The target is a DUF6883 domain-containing protein from Methylobacterium.

Target sequence: MRDRVPPRIVPPAKLTDYLLRLDHPVGGSKAAFFQALGFSDSHLDVITAALIAHPDHNPVAEIERDRWGTRCVVRCRIRTPDGRDPCILTVWIVPPNETDVRLVTAYPDELR

Starting minibinder sequence: HMYTDQEIDRALAAAADAVFQMFERRLGGRLASSRELREMQRIMLREAGKTYQRMTEANERAAQ

Here is the predicted structure of the unmutated complex.
């Protein structure tokens, strides 16, 4: 019997309005971090693919499961256009009635 | 009123960012230790979970 791997979802608005938005009042420094690595708001498919692949090659650092679903942090190297492949944290949620794994946010590891 | 998926997504990121900002203020410019980073991560997951719960419960009430 063949099992499906649940799709990972990065909502495009989270990229344009938050993670790559340099003037975001809270996230502007992380937008600067991602753009310095070569990610661009002109090519969202590149950062989307990198974030989606992050849990495939890195261990879960923290996880919580309860009746409201599963949330996890995945830690370390992300493949980047500039080849530095630095350590980051990605945060994901799987709601209890859904199979899709959705990105909550991402952070540089060395920043906190 | 019913929260959309997009509104929930934004609220979850905002909850995580609020935890990050709290730790930033606590650190006062120094780098976080590994222990502090894990504490922040655990609190982020807990606050995101609480936010999801609150918004989902509100949607259930609105649908009655």
């Amino acid at each position: 019997m063949r099992d499906r791997v649940p799709p990972r979802i990065v909502p495009p608005a989270k990229l344009t309005d938050y993670l790559l938005r340099l003037d975001h009042p809270v996230g502007g420094s992380k937008a600067a971090f991602f753009q310095a690595l070569g990610f661009s708001d002109s090519h969202l498919d590149v950062i989307t693919a990198a974030l989606i692949a992050h849990p495939d090659h890195n261990p879960v650092a923290e996880i919580e499961r309860d009746r409201w679903g599963t949330r996890c942090v995945v830690r370390c190297r992300i493949r980047t256009p500039d080849g530095r492949d630095p350590c980051i944290l990605t945060v994901w949620i799987v709601p209890p009635n859904e199979t899709d794994v959705r990105l909550v946010t991402a952070y540089p590891d060395e920043l906190r | 009123h019913m929260y959309t998926d997009q509104e929930i997504d934004r609220a979850l990121a905002a909850a995580a960012d609020a935890v990050f900002q709290m730790f930033e203020r606590r650190l006062g410019g120094r780098l976080a230790s590994s222990r502090e980073l894990r504490e922040m991560q655990r609190i982020m997951l807990r606050e995101a979970g609480k936010t999801y719960q609150r918004m989902t419960e509100a949607n259930e009430r609105a649908a009655q």

All structures and effects on binding described here are computed predictions, and none has been tested experimentally.

## Step 1: E24W and M44Y

Problem: With the starting minibinder as the parent sequence, what follows from E24W in helix 1 and M44Y in helix 2?

Solution: The modelled interface deteriorates sharply, and the pair is dropped. E24 has no stable target contact, while M44 rests against target Y107. The variant cannot be placed reliably, so it is unclear which aromatic ring is at fault.

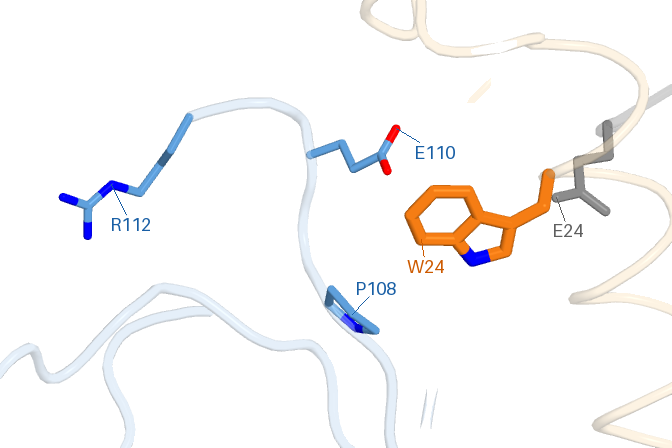
E24W near target P108, E110 and R112, with the old side chain gray, the new one orange and target residues blue. These views use one predicted model apiece and draw its polar contacts as dashes; some don't hold up in repeat predictions, and the text doesn't count them.

## Step 2: Q6M, L45M and R46K

Problem: How does Q6M in helix 1 fare alongside L45M and R46K in helix 2?

Solution: They are predicted to diminish binding greatly and are discarded. L45 lies across target E62–E64 and R71–V73; methionine keeps these contacts except E64. Positions 6 and 46 contribute little before or after. Binder T56 also leaves target W68, and a new salt bridge from binder E57 to target R67 apparently fails to compensate.

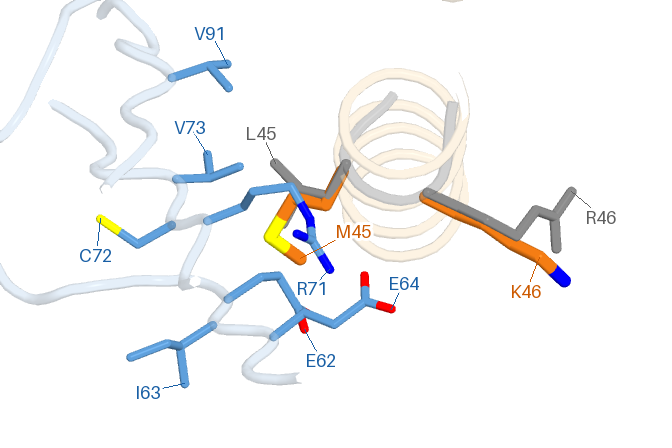
L45M and R46K beside target E62–E64 and R71–V73.

## Step 3: Q41M

Problem: What does the polar-to-hydrophobic mutation Q41M do in helix 2?

Solution: Here it is predicted to be strongly deleterious, so the parent sequence stands. Q41 sits against target E62 and V73, whereas the variant has no dependable binding pose. The contacts do not reveal why.

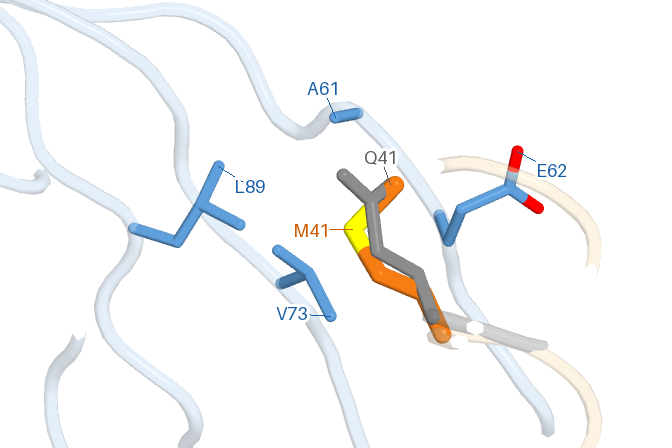
Q41M overlaid on the parent's pose, near target A61, E62, V73 and L89.

## Step 4: Q53K

Problem: Does a positive charge late in helix 2, from Q53K, matter?

Solution: The mutation is predicted to be neutral and is not kept. Lysine loses glutamine's hydrogen bond to target W68 but still lies against that residue, suggesting the bond is dispensable.

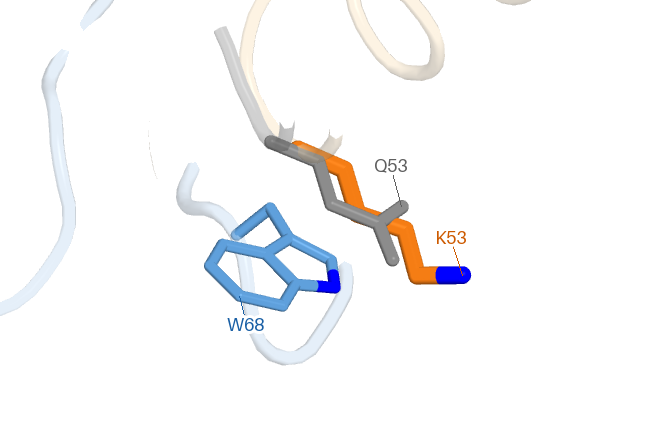
Q53K beside target W68.

## Step 5: A32G, L45Y and E57D

Problem: What happens with A32G in the loop plus L45Y and E57D in helix 2?

Solution: The modelled interaction gets much weaker, and none is retained. In the parent, A32 grazes target R112, L45 covers two target strands, and E57 touches target W68. Tyrosine may be too bulky for the leucine's site, but without a trustworthy pose this is only a guess.

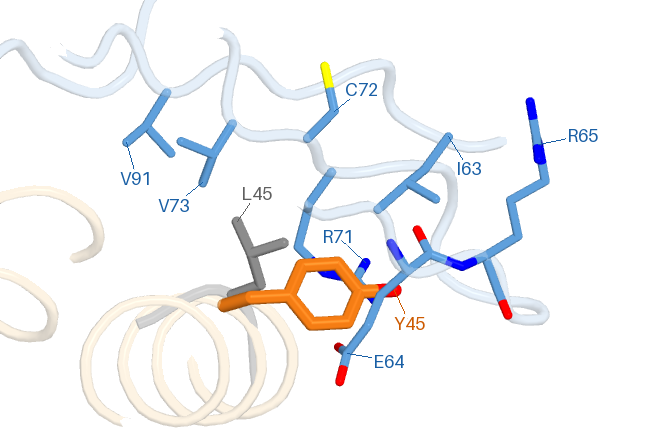
L45Y overlaid on the parent's pose, near target I63–R65 and R71–V73.

## Step 6: L31R

Problem: What comes of the loop mutation L31R?

Solution: The modelled interface improves, and L31R enters the parent sequence. Leucine only brushes target E110, while arginine settles against target R112. Both arginines are positive, so the benefit probably reflects reach and packing rather than attraction between their charges.

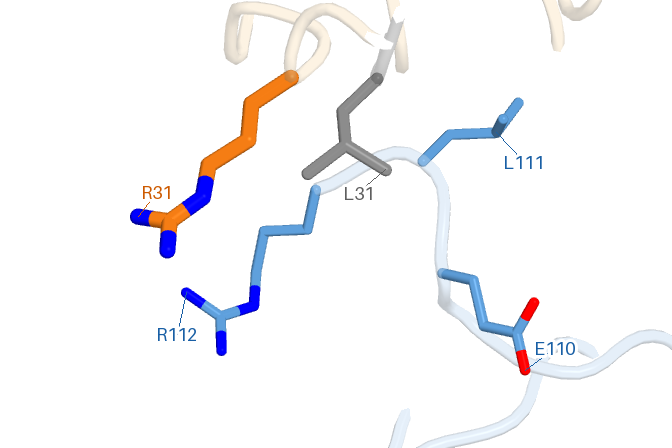
L31R beside target E110, L111 and R112.

## Step 7: D17N, F20R and R42H

Problem: How does the binder respond to D17N and F20R in helix 1 with R42H in helix 2?

Solution: The set is predicted to be highly deleterious and is rejected. In the parent, D17 and R42 form salt bridges with target K30 and E62 respectively, and F20 leans on target Y107 and L111. No reliable complex emerges, plausibly because two charge pairs and an aromatic contact are disrupted together.

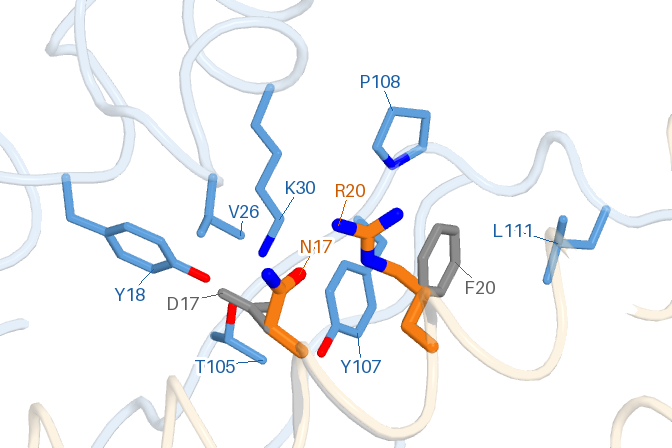
D17N and F20R overlaid on the parent's pose, near target Y18, K30, Y107 and L111.

## Step 8: D9E, T56I and E57L

Problem: What is the effect of D9E in helix 1 with T56I and E57L in helix 2?

Solution: The modelled interaction is about as strong as before, so the parent sequence stays. E9 preserves the salt bridge to target R102 but loses a backbone hydrogen bond with target K14. Positions 56 and 57 still touch target W68, with no evident reward for being more hydrophobic.

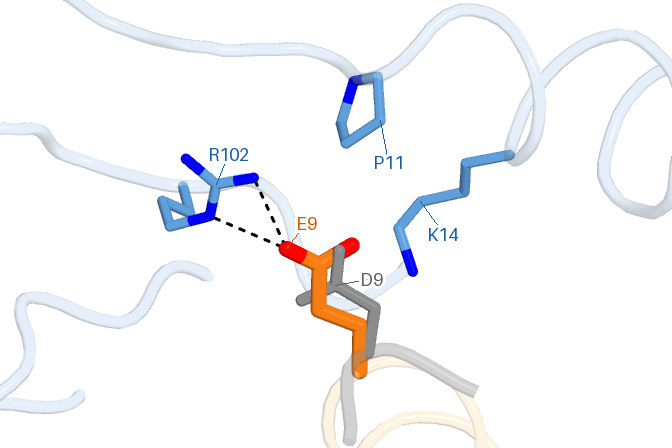
D9E near target P11, K14 and R102.

## Step 9: R30V and L45I

Problem: How do two beta-branched residues fare, R30V in the loop and L45I in helix 2?

Solution: The modelled interface deteriorates markedly, and both are set aside. Isoleucine keeps leucine's contacts except target V73. Valine gives up a faint contact with target L111, and binder R31, A32 and L37 lose contacts with target L111 or R112. A disturbed loop could be responsible, though this step does not separate the mutations.

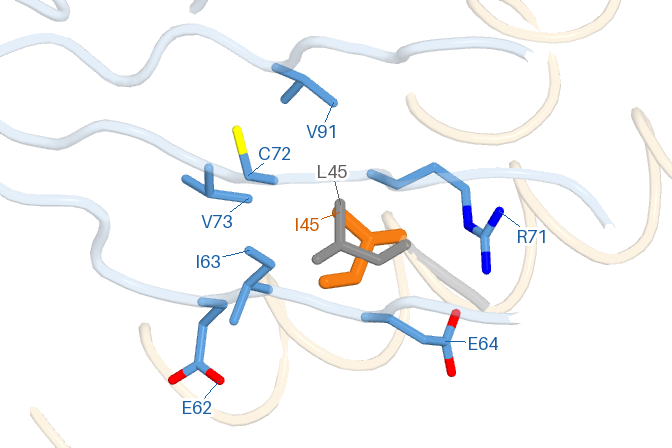
L45I against target E62–E64 and R71–V73.

## Step 10: Q41E and Q53R

Problem: What if two glutamines in helix 2 become charged, through Q41E and Q53R?

Solution: The pair is predicted to diminish binding and is not adopted. E41 gains a salt bridge to target R75 but sits close to negative target E62, a repulsion that may outweigh the gain. R53 stays against target W68 without glutamine's hydrogen bond.

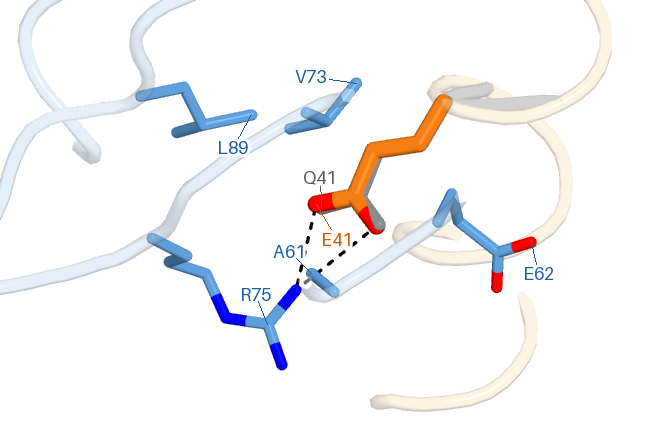
Q41E among target E62, V73, R75 and L89.

## Step 11: Q53K

Problem: Does Q53K behave differently now that the parent sequence carries R31?

Solution: Again it is predicted to be neutral, and Q53 remains. As before, packing with target W68 survives the loss of the hydrogen bond.

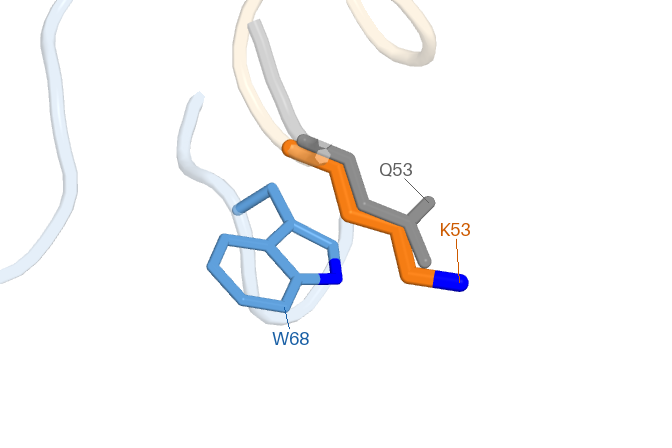
Q53K next to target W68.

## Step 12: E57L

Problem: What does E57L do alone, toward the end of helix 2?

Solution: The modelled interface holds steady, and the parent sequence is unchanged. Glutamate and leucine both lie against target W68, suggesting that this contact does not depend on charge.

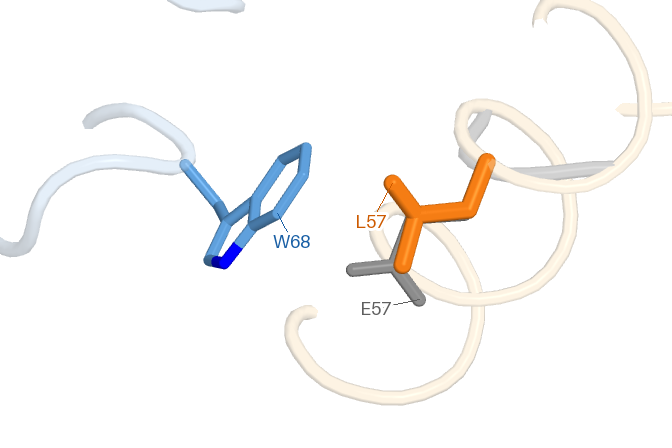
E57L next to target W68.

## Step 13: D17E, E24R and R31Y

Problem: What results from D17E and E24R in helix 1 plus R31Y in the loop?

Solution: The modelled interaction gets far weaker, so all three are dropped. R24 and Y31 make hydrogen bonds to target R112. E17 keeps aspartate's links to target Y18, V26 and K30, yet it and binder A16 lose their hydrogen bonds to target Y107. The longer acid may displace helix 1, although its effect is not isolated.

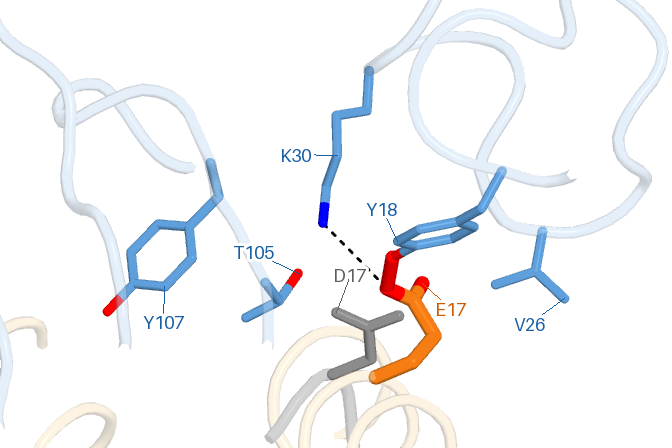
D17E among target Y18, V26, K30 and Y107.

## Step 14: D5E, E24K and Q41M

Problem: What results from D5E and E24K in helix 1 plus Q41M in helix 2?

Solution: Together they are predicted to boost binding, and all join the parent sequence. D5 and E24 make little or no contact, but E5 forms a salt bridge with target R102, and K24 forms one with target E110 while touching target L111. M41 adds target A61 to glutamine's contacts. Since Q41M alone fares badly in step 3, its effect seems to depend on context, perhaps the new charge pairs or binder R31.

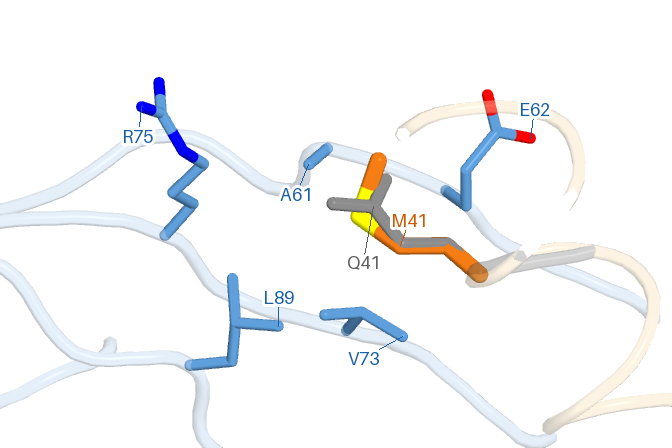
Q41M among target A61, E62, V73 and R75.

## Step 15: Q6H, M41L and M44R

Problem: How does Q6H in helix 1 combine with M41L and M44R in helix 2?

Solution: The combination is predicted to be severely deleterious and is discarded. In the parent, Q6 hardly reaches the target, M41 covers target A61, E62 and V73, and M44 meets target Y107. Burying a charge at position 44 could be costly, but there is no credible pose to check.

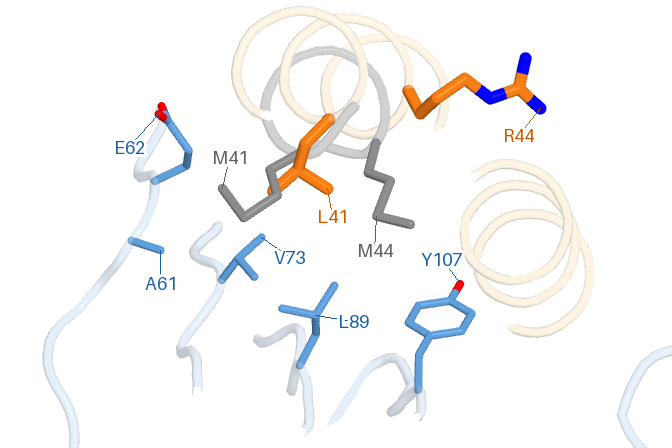
M41L and M44R overlaid on the parent's pose, near target A61, E62, V73 and Y107.

## Step 16: L45I

Problem: What does L45I in helix 2 do by itself?

Solution: It is predicted to be neutral, and leucine stays. Isoleucine again loses target V73 while holding the other strand contacts and the backbone hydrogen bond with target R71. This casts suspicion on R30V in step 9, although the parent sequence has since changed.

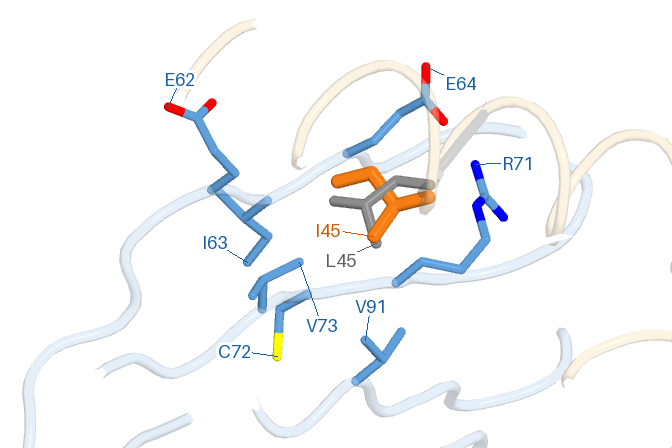
L45I beside target E62–E64 and R71–V73.

## Step 17: A48L and Q53R

Problem: What follows from larger side chains in helix 2, A48L and Q53R?

Solution: The modelled interaction gets stronger, and both are carried forward. A48 scarcely reaches target R71, whereas leucine fits against target R71 and V104; binder M44 also gains target V91. R53 keeps the packing with target W68 but not the hydrogen bond. Filling space at position 48 is the likelier cause, though A48L is not tested alone.

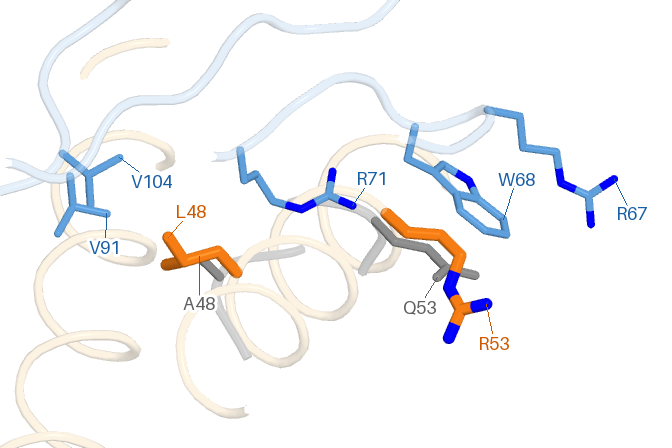
A48L and Q53R near target W68, R71, V91 and V104.

## Step 18: A32E and R46L

Problem: What is the effect of A32E in the loop with R46L in helix 2?

Solution: The modelled interface deteriorates badly, and the parent sequence is retained. A32 nestles against target L111, sharing a backbone-to-backbone hydrogen bond, and R46 has a backbone hydrogen bond with target E64. Glutamate may crowd the loop, but the variant's placement is too uncertain to tell.

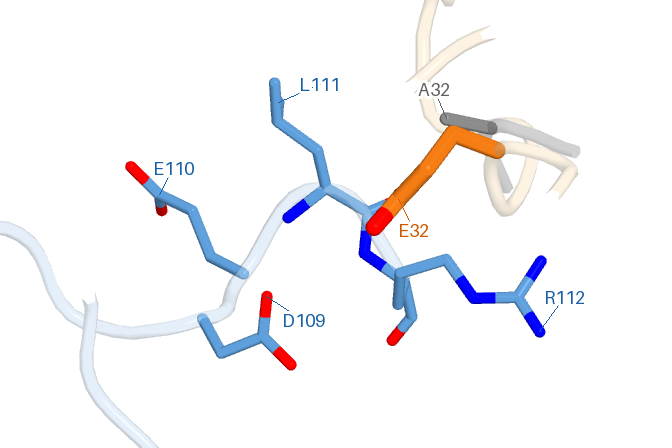
A32E overlaid on the parent's pose, near target D109–R112.

## What the target favors

The best design carries D5E, E24K, L31R, Q41M, A48L and Q53R. Its interface is modelled with confidence, and it is predicted to bind far better than the start.

Final sequence: HMYTEQEIDRALAAAADAVFQMFKRRLGGRRASSRELREMMRIMLRELGKTYRRMTEANERAAQ

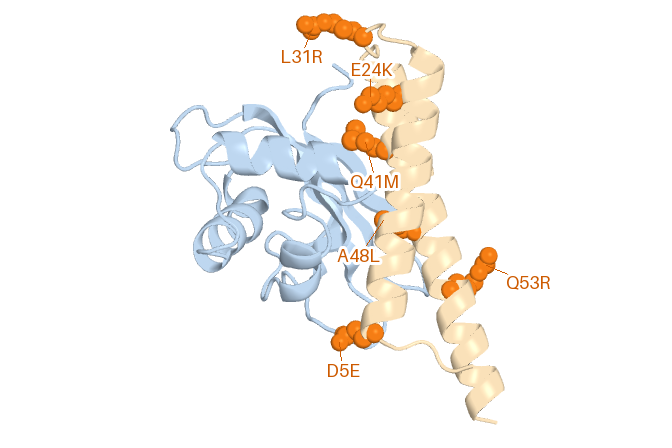
The final complex, with the target pale blue, the binder pale orange and side chains that differ from the start as orange spheres.

In helix 1, the predictions favor acids at positions 5 and 9 facing target R102, aspartate at 17 linking target Y18, K30 and Y107, phenylalanine at 20 against target Y107 and L111, and lysine at 24 opposite target E110. In the loop, they favor arginine at 31 and alanine at 32, lying along target L111 and R112.

In helix 2, they favor nonaromatic hydrophobic side chains over the target's strands: M44, leucine or isoleucine at 45, L48 and, in suitable company, M41. Binder R42 pairs with target E62, and binder Y52, never varied, covers target I93, P95 and P96. Positions 53, 56 and 57, near target W68, appear tolerant.

The predictions disfavor an acid at 41 beside target E62, tyrosine or arginine at 44, tyrosine or methionine at 45, and replacement of binder D17, F20, R30, A32 or R42. These warnings come from combined mutations, so blame on any single position remains an inference.